The target is Replication protein A3 from Brachionus, possibly just one domain of it: MSESSAYIRVTGKMLDNYRGQNVCLIGKLNKLAGDQMSFEMTTPDEQQILVKLRAPTREMLSDIVEVYGSVDEKGNIVCMNYTTFEPSMYQNLDMDLYNETIRMAHQLPKHYIKA

The starting binder is an antibody Fv: VH: DVQLQESGPSLVKPSQTLSLTCSVTGDSVERMTLSWIRKFPGNRLEYMGYVNPQGNTYYNPSLKSRISITRDTSKNQYYLDLNSVTTEDTATYYCANGGFEYWGQGTLVTVSA VL: DIVLTQSPATLSVTPGNSVSLSCRASQSVSKFFHWYQQKSHESPRLLIKFISESESGIPSRFSGSGSGTDFTLSINSVETEDFGMYFCQQTYDNNPTFGGGTKLEIK

Predicted structure:
Amino acid sequence: MSESSAYIRVTGKMLDNYRGQNVCLIGKLNKLAGDQMSFEMTTPDEQQILVKLRAPTREMLSDIVEVYGSVDEKGNIVCMNYTTFEPSMYQNLDMDLYNETIRMAHQLPKHYIKA
Amino acid sequence: DVQLQESGPSLVKPSQTLSLTCSVTGDSVERMTLSWIRKFPGNRLEYMGYVNPQGNTYYNPSLKSRISITRDTSKNQYYLDLNSVTTEDTATYYCANGGFEYWGQGTLVTVSA
Amino acid sequence: DIVLTQSPATLSVTPGNSVSLSCRASQSVSKFFHWYQQKSHESPRLLIKFISESESGIPSRFSGSGSGTDFTLSINSVETEDFGMYFCQQTYDNNPTFGGGTKLEIK
Repeated sequence: MSESSAYIRVTGKMLDNYRGQNVCLIGKLNKLAGDQMSFEMTTPDEQQILVKLRAPTREMLSDIVEVYGSVDEKGNIVCMNYTTFEPSMYQNLDMDLYNETIRMAHQLPKHYIKA
Repeated sequence: DVQLQESGPSLVKPSQTLSLTCSVTGDSVERMTLSWIRKFPGNRLEYMGYVNPQGNTYYNPSLKSRISITRDTSKNQYYLDLNSVTTEDTATYYCANGGFEYWGQGTLVTVSA
Repeated sequence: DIVLTQSPATLSVTPGNSVSLSCRASQSVSKFFHWYQQKSHESPRLLIKFISESESGIPSRFSGSGSGTDFTLSINSVETEDFGMYFCQQTYDNNPTFGGGTKLEIK
């Protein structure tokens, strides 16, 4: 992860409020575009997010991805880096608790919402 | 700036292999998905296939028994080979990157006896 | 294959007027939908990506809209330099396909 950038962990529904800012979010891969330059994912709060890559993927994306990037003017993510996880790690996630924890962290002083 | 330029013969006889070269400057073919597209008389565009950074290829099913896309990283070039051509393969051939932001100028290839 | 059907095939317009070009996909392509311009003797030029995002350097009179299977390219106040062919494209599946094109010509 780049040390020159701080990424704010957000849910999909928060993205419109973070345009122009660096964010981190996790989701399930729906579709890798045929040109491998973008993909769509579904967040734990059920938002469909377009993620744009700066270069074609070098490896096959798994079902679960965590994306670090900036939010563009359309509410999509311009990806700086991503990681992938085994699906089993995601299937045990309490989606409601995850979403609520992030929402509550954003109601507190900013240093509590860093990823 | 990324630039792409096609080169190769303008005339090919039926049943021969059409071979084209795309020369790339401004970036390495190792880091790019690199595509071939052709435009038929009558303005119909057809995506032919790609080679990606891992060296894997995809070919349009309509062409897959006849098409080969390869690259030479030392020359920073990639290639189209289309076997067993017919007059129906007469088209302007373009090379382009995976995002289709950069296109070559195009080269007209006529297949005629 | 995902078929893209463009209409009309030819559109005649007086400079200064506005036009809309239509493209319909045979199935949903999500946001993986793009527009290109091709003038005589030139290569295709990416205008709009992901339905509505203008490529760098594209005049603001060009805009894209739509969703799912129905997409529109709008050109407000057509200029003489805008005449030429316009193609839609999907990149949803591994076989990116193009529409048949709309020719924009002077009336």

The site spans target strands carrying Lys31, Ser38, Glu40, Leu50, Lys52 and Asn76, and loops that include Ala33 to Met37, Pro56 to Met60, and Lys74. Binder residues are marked HC (heavy chain) or LC (light chain) and numbered sequentially along each chain. Every structure and outcome here is a computed prediction, with nothing measured at the bench.

What does HC Gly99Ser do in CDR-H3, where the glycine only grazes target Asp35 and Met37?

Result: Predicted affinity holds about level, and the starting sequence remains the working design. Serine merely brushes Asp35, so it seems to add nothing useful.

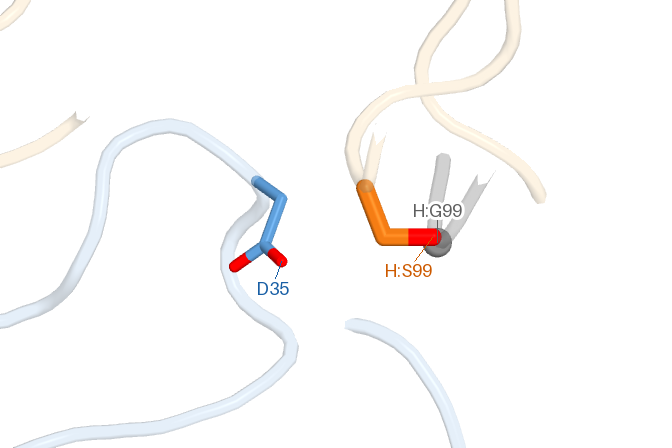
HC Gly99Ser beside target Asp35, with the old side chain in gray, the new one in orange and target residues in blue. Each close-up shows one of several predicted models, with close polar atoms joined by dashes; the description keeps to bonds found in a majority of the models.

LC Phe32, in CDR-L1, rests against target Ala33, Ser38, Phe39 and Leu50. How does LC Phe32Tyr fare?

Result: It underperforms badly in silico, and phenylalanine stays. No reliable bound structure emerges, so contacts cannot explain the drop. Perhaps there is no room for the added hydroxyl.

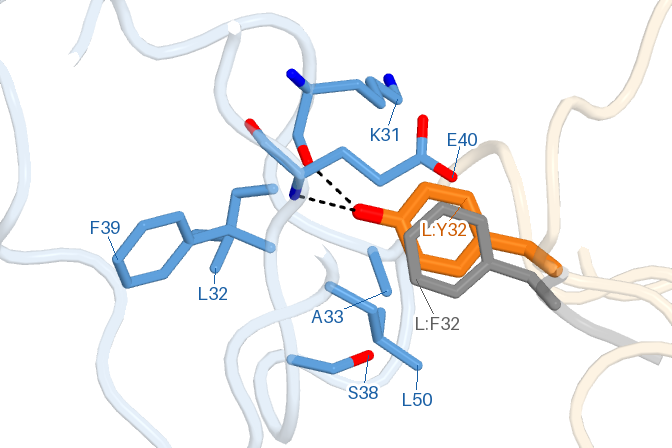
LC Phe32Tyr among target Ala33, Ser38, Phe39, Glu40 and Leu50.

In CDR-H2, HC Gln54 hydrogen-bonds to the backbone of target Thr57 and Arg58 and leans on Arg58. What if HC Gln54Asn shortens it?

Result: The prediction barely moves, and glutamine is kept. Asparagine retains only the bond to Arg58, and LC Phe32 loses contact with target Leu50, which suggests the missing contacts matter little.

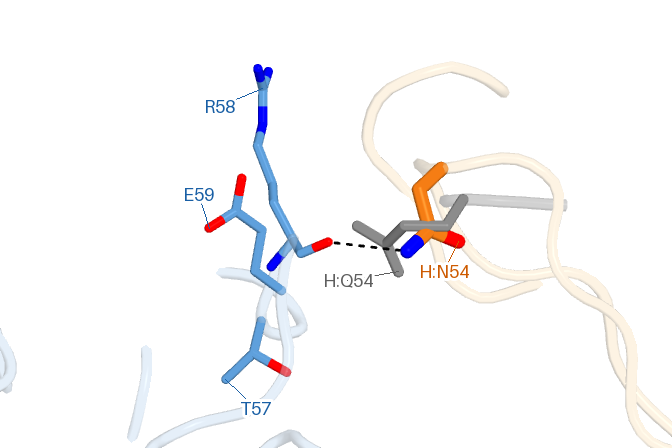
HC Gln54Asn near target Thr57, Arg58 and Glu59.

LC Tyr92, in CDR-L3, lies against target Lys31 and hydrogen-bonds to it through its own backbone. What comes of LC Tyr92Leu?

Result: Predicted affinity falls steeply, and the mutation is dropped. The binder cannot be placed with confidence. Possibly leucine is a poor substitute for a flat ring against lysine's long carbon chain.

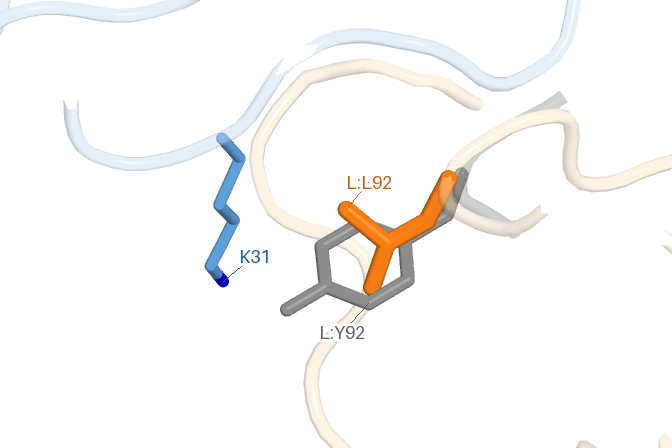
LC Tyr92Leu next to target Lys31.

The binder's own LC Lys31 touches target Leu50 and hydrogen-bonds to target Asn76. What does LC Lys31Asn change?

Result: Expected binding is about the same, so lysine stays. Asparagine bonds to target Glu40 instead, LC Phe32 also gains contact with Glu40, and HC Asn52 loses its bond to target Gln36. The gains and losses may cancel.

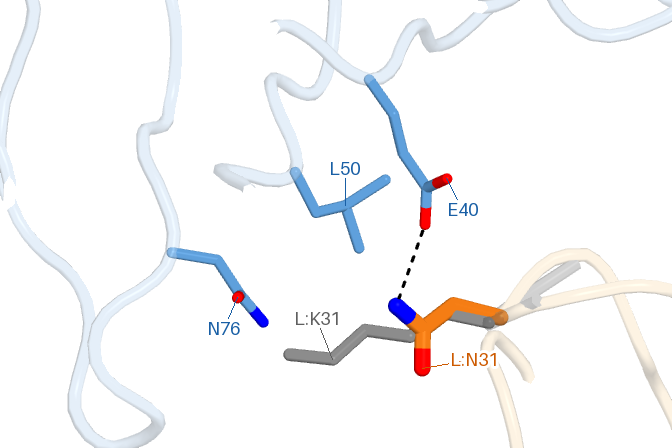
LC Lys31Asn with target Glu40, Leu50 and Asn76.

What happens when LC Tyr92Met swaps the ring lying on target Lys31 for a flexible side chain?

Result: This is expected to hurt severely, and tyrosine is retained. Again there is no trustworthy complex. With both leucine and methionine falling short, hydrophobicity alone appears insufficient here.

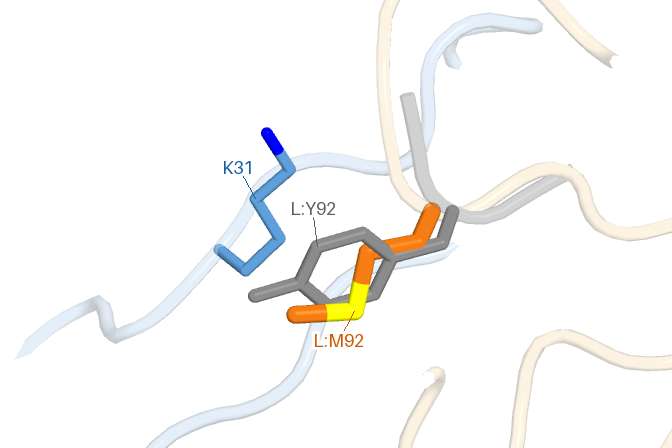
LC Tyr92Met beside target Lys31.

HC Tyr50, in CDR-H2, only skims target Gly34 and Gln36. How does HC Tyr50Leu compare?

Result: It outperforms the start in silico and becomes the working design. Leucine itself makes only glancing contacts, but LC Asp93 gains a backbone-to-backbone hydrogen bond with target Gly34, LC Pro96 settles against that glycine, and LC Phe32 reaches target Glu40. LC Tyr92 loses its backbone bond. The smaller side chain may let the target loop sit closer to CDR-L3.

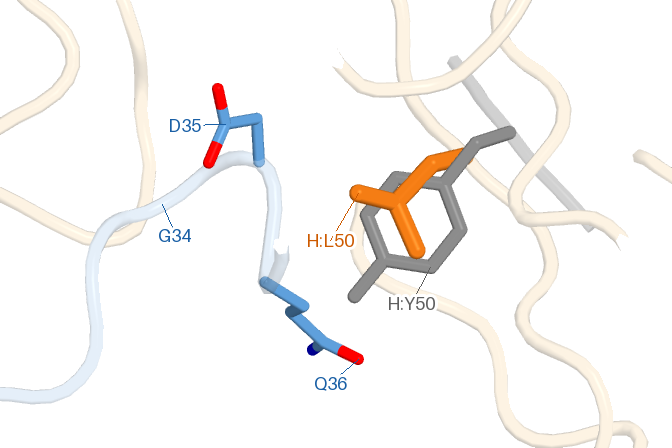
HC Tyr50Leu by target Gly34, Asp35 and Gln36.

LC Phe32 now covers target Ala33, Ser38, Phe39, Glu40 and Leu50, and LC Pro96 meets Gly34. LC Glu53 forms a salt bridge with target Lys52, touches Lys74, bonds to Asn76 and sits near the like-charged Asp72. What does LC Phe32His/Glu53Asp/Pro96Ile do?

Result: Predicted affinity rises, and all three mutations join the working design. Histidine hydrogen-bonds to target Ser38 and Glu40 while still resting on Ala33 and Glu40. Aspartate gives up Asn76 and remains near Asp72, but forms salt bridges with both Lys52 and Lys74. Isoleucine contacts Gly34 and Asp35. LC Tyr92 regains its backbone bond as LC Asp93 loses its own. Better polar pairing is a plausible reason, though no single mutation can take the credit.

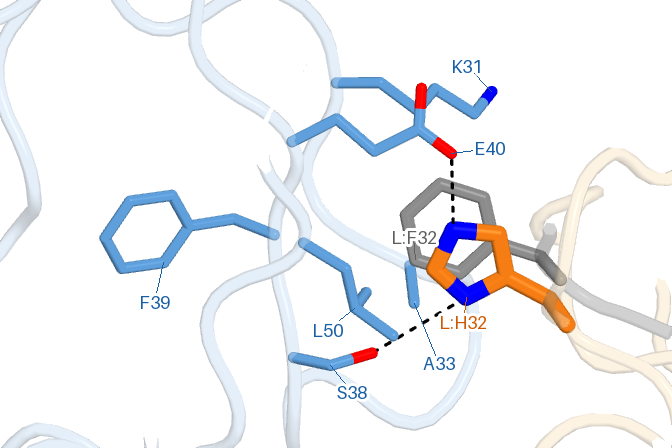
LC Phe32His among target Ala33, Ser38, Phe39, Glu40 and Leu50.

In this working design, HC Gln54 only brushes target Thr57, Arg58 and Glu59. What about HC Gln54Arg?

Result: There is no clear change in silico, and glutamine stays. Arginine bonds to the Thr57 backbone and lies against Glu59 without a salt bridge. The position seems tolerant of different polar side chains.

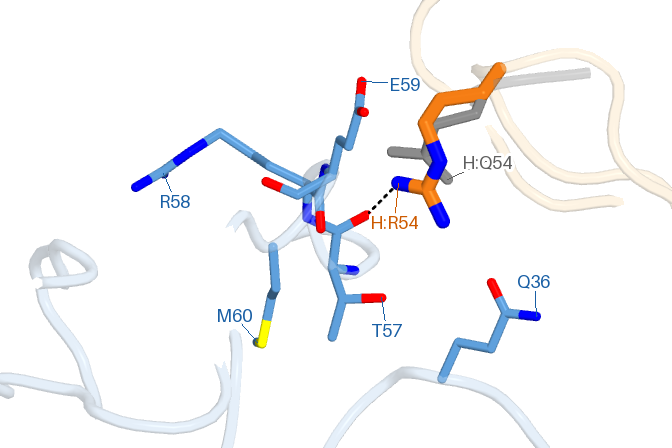
HC Gln54Arg with target Gln36 and Thr57 to Met60.

HC Asn52 hydrogen-bonds to target Gln36. What is the effect of HC Asn52Thr?

Result: Predicted affinity falls, so asparagine is kept. Threonine hardly reaches Gln36, and the missing hydrogen bond probably contributes. That bond also vanished with LC Lys31Asn at no net cost, so it may not be the whole story.

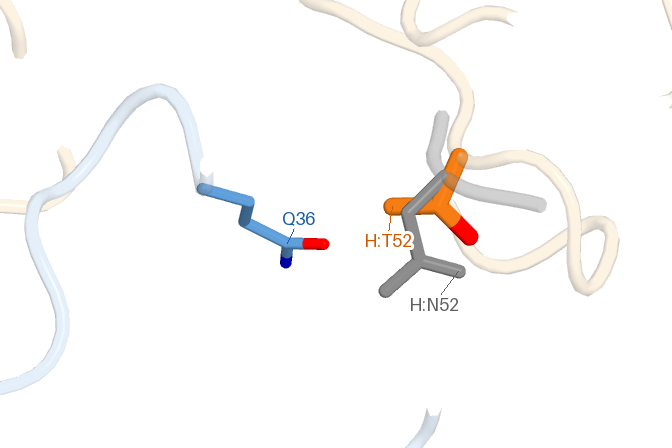
HC Asn52Thr next to target Gln36.

HC Thr33, in CDR-H1, sits against target Pro56. What follows when HC Thr33Val trades its hydroxyl for a methyl?

Result: The mutation is expected to help and enters the working design. Valine keeps the Pro56 contact, and HC Gln54 again leans on target Arg58. A nonpolar side chain of similar shape likely suits proline's hydrocarbon ring better.

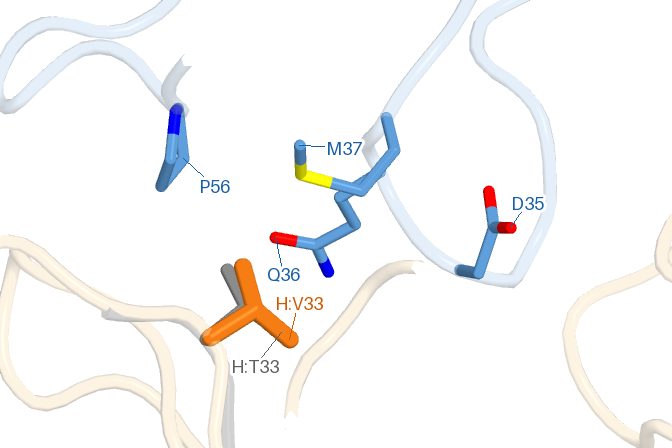
HC Thr33Val near target Asp35, Gln36, Met37 and Pro56.

HC Glu30 has no lasting contact with the target, HC Met32 grazes target Pro56, and HC Val33 rests on it. How does HC Glu30Tyr/Met32Phe/Val33Tyr perform?

Result: It underperforms the working design in silico and is set aside. HC Tyr30 barely meets target Arg54, and HC Phe32 finds no stable partner. HC Tyr33 touches target Asp35, Gln36 and Pro56 and bonds to the Asp35 backbone. However, HC Gln54 loses its bond to target Thr57, and LC Ile96 leaves Gly34. The added bulk may disturb neighboring contacts.

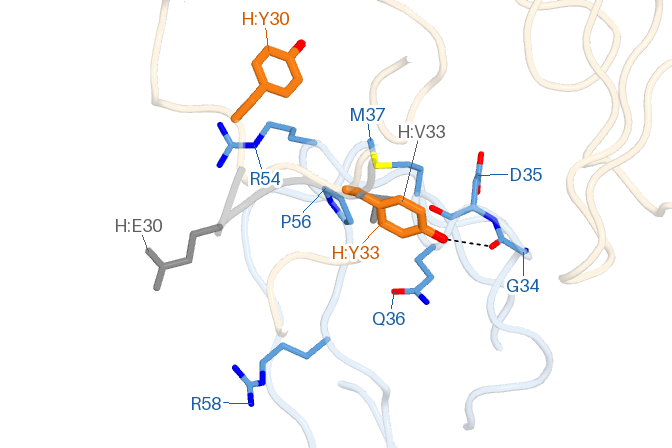
HC Val33Tyr and HC Glu30Tyr with target residues including Asp35, Gln36, Arg54 and Pro56.

HC Leu50 now presses on target Gln36, LC Asp53 pairs with target Lys52 and Lys74, and LC Tyr92 holds target Lys31. What does HC Leu50Asp/LC Asp53His/LC Tyr92Ile bring?

Result: Predicted affinity drops sharply, and none is kept. There is no dependable structure to inspect. Losing the tyrosine is a suspect, given the earlier designs, but so are removing the lysines' acidic partner and adding a charge near target Asp35.

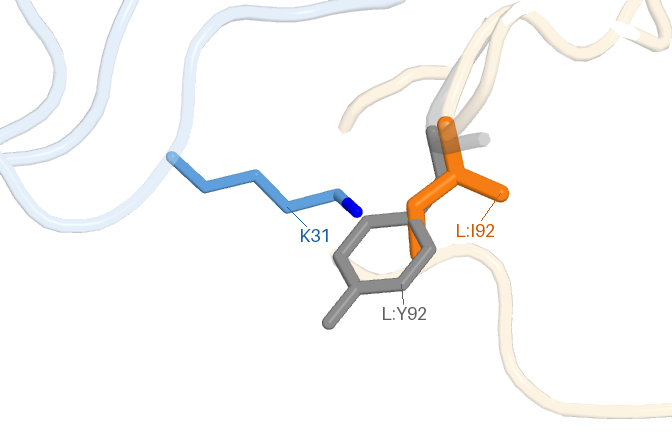
LC Tyr92Ile beside target Lys31.

HC Arg31 lightly touches target Pro56, HC Gly98 skims target Asp35 and Met37, and LC Phe50 lies across target Ser38, Leu50 and Lys52. What about HC Arg31Tyr/HC Gly98Tyr/LC Phe50Trp?

Result: The trio is expected to hurt greatly, and the working design stands. The binder's placement is too uncertain to show why, although crowding by the large rings is plausible.

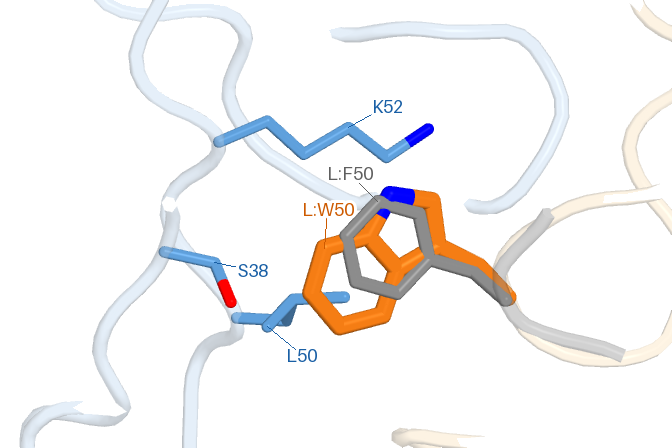
LC Phe50Trp laid onto the earlier design's pose, with target Ser38, Leu50 and Lys52.

HC Pro53 rests on target Pro56, LC Lys31 contacts target Leu50 and Asn76, and HC Glu30 still lacks a partner. How does HC Glu30Tyr/HC Pro53Trp/LC Lys31Leu fare?

Result: It underperforms by a wide margin in silico and is discarded. Tryptophan covers target Pro56 to Arg58 and bonds to the Thr57 backbone, but HC Gln54 loses both its backbone bonds and its packing on Arg58. Leucine keeps the Leu50 contact without the Asn76 bond, and tyrosine makes no steady contact. Tryptophan may be displacing its neighbor, though the three effects cannot be separated.

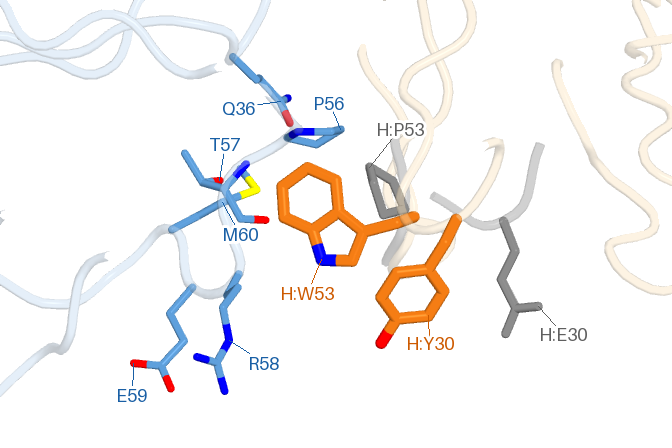
HC Pro53Trp and HC Glu30Tyr with target Gln36 and Pro56 to Met60.

The best design carries HC Thr33Val/Tyr50Leu and LC Phe32His/Glu53Asp/Pro96Ile. It far outperforms the start in silico, with a confidently predicted interface: VH: DVQLQESGPSLVKPSQTLSLTCSVTGDSVERMVLSWIRKFPGNRLEYMGLVNPQGNTYYNPSLKSRISITRDTSKNQYYLDLNSVTTEDTATYYCANGGFEYWGQGTLVTVSA VL: DIVLTQSPATLSVTPGNSVSLSCRASQSVSKHFHWYQQKSHESPRLLIKFISDSESGIPSRFSGSGSGTDFTLSINSVETEDFGMYFCQQTYDNNITFGGGTKLEIK

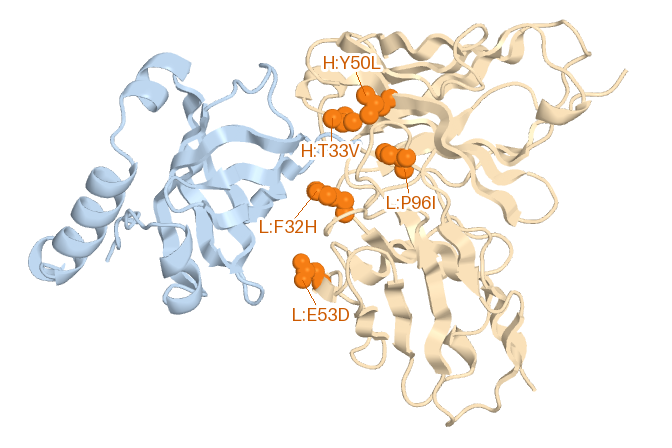
The whole final complex, with the target in pale blue, the binder in pale orange and side chains that differ from the start as orange spheres.

So what does this target want? On the light chain, the predictions favor tyrosine at LC 92 against target Lys31 and a compact ring at LC 32. They also favor, as a set, LC His32 bonding to target Ser38 and Glu40, an acidic LC Asp53 between Lys52 and Lys74, and a nonpolar LC Ile96 on Gly34 and Asp35. LC Phe50 covers the nearby strands, though it was never varied alone.

On the heavy chain, they favor modest nonpolar side chains, with HC Val33 on target Pro56 and HC Leu50 on Gln36, alongside the hydrogen-bonding HC Asn52. HC Pro53 adds packing on Pro56, while HC 54 accepts glutamine, asparagine or arginine.

The predictions argue against aliphatic replacements for LC Tyr92, tyrosine at LC 32, threonine at HC 52, and adding several bulky aromatics at once. A larger side chain can collect contacts of its own while the design as a whole loses predicted affinity.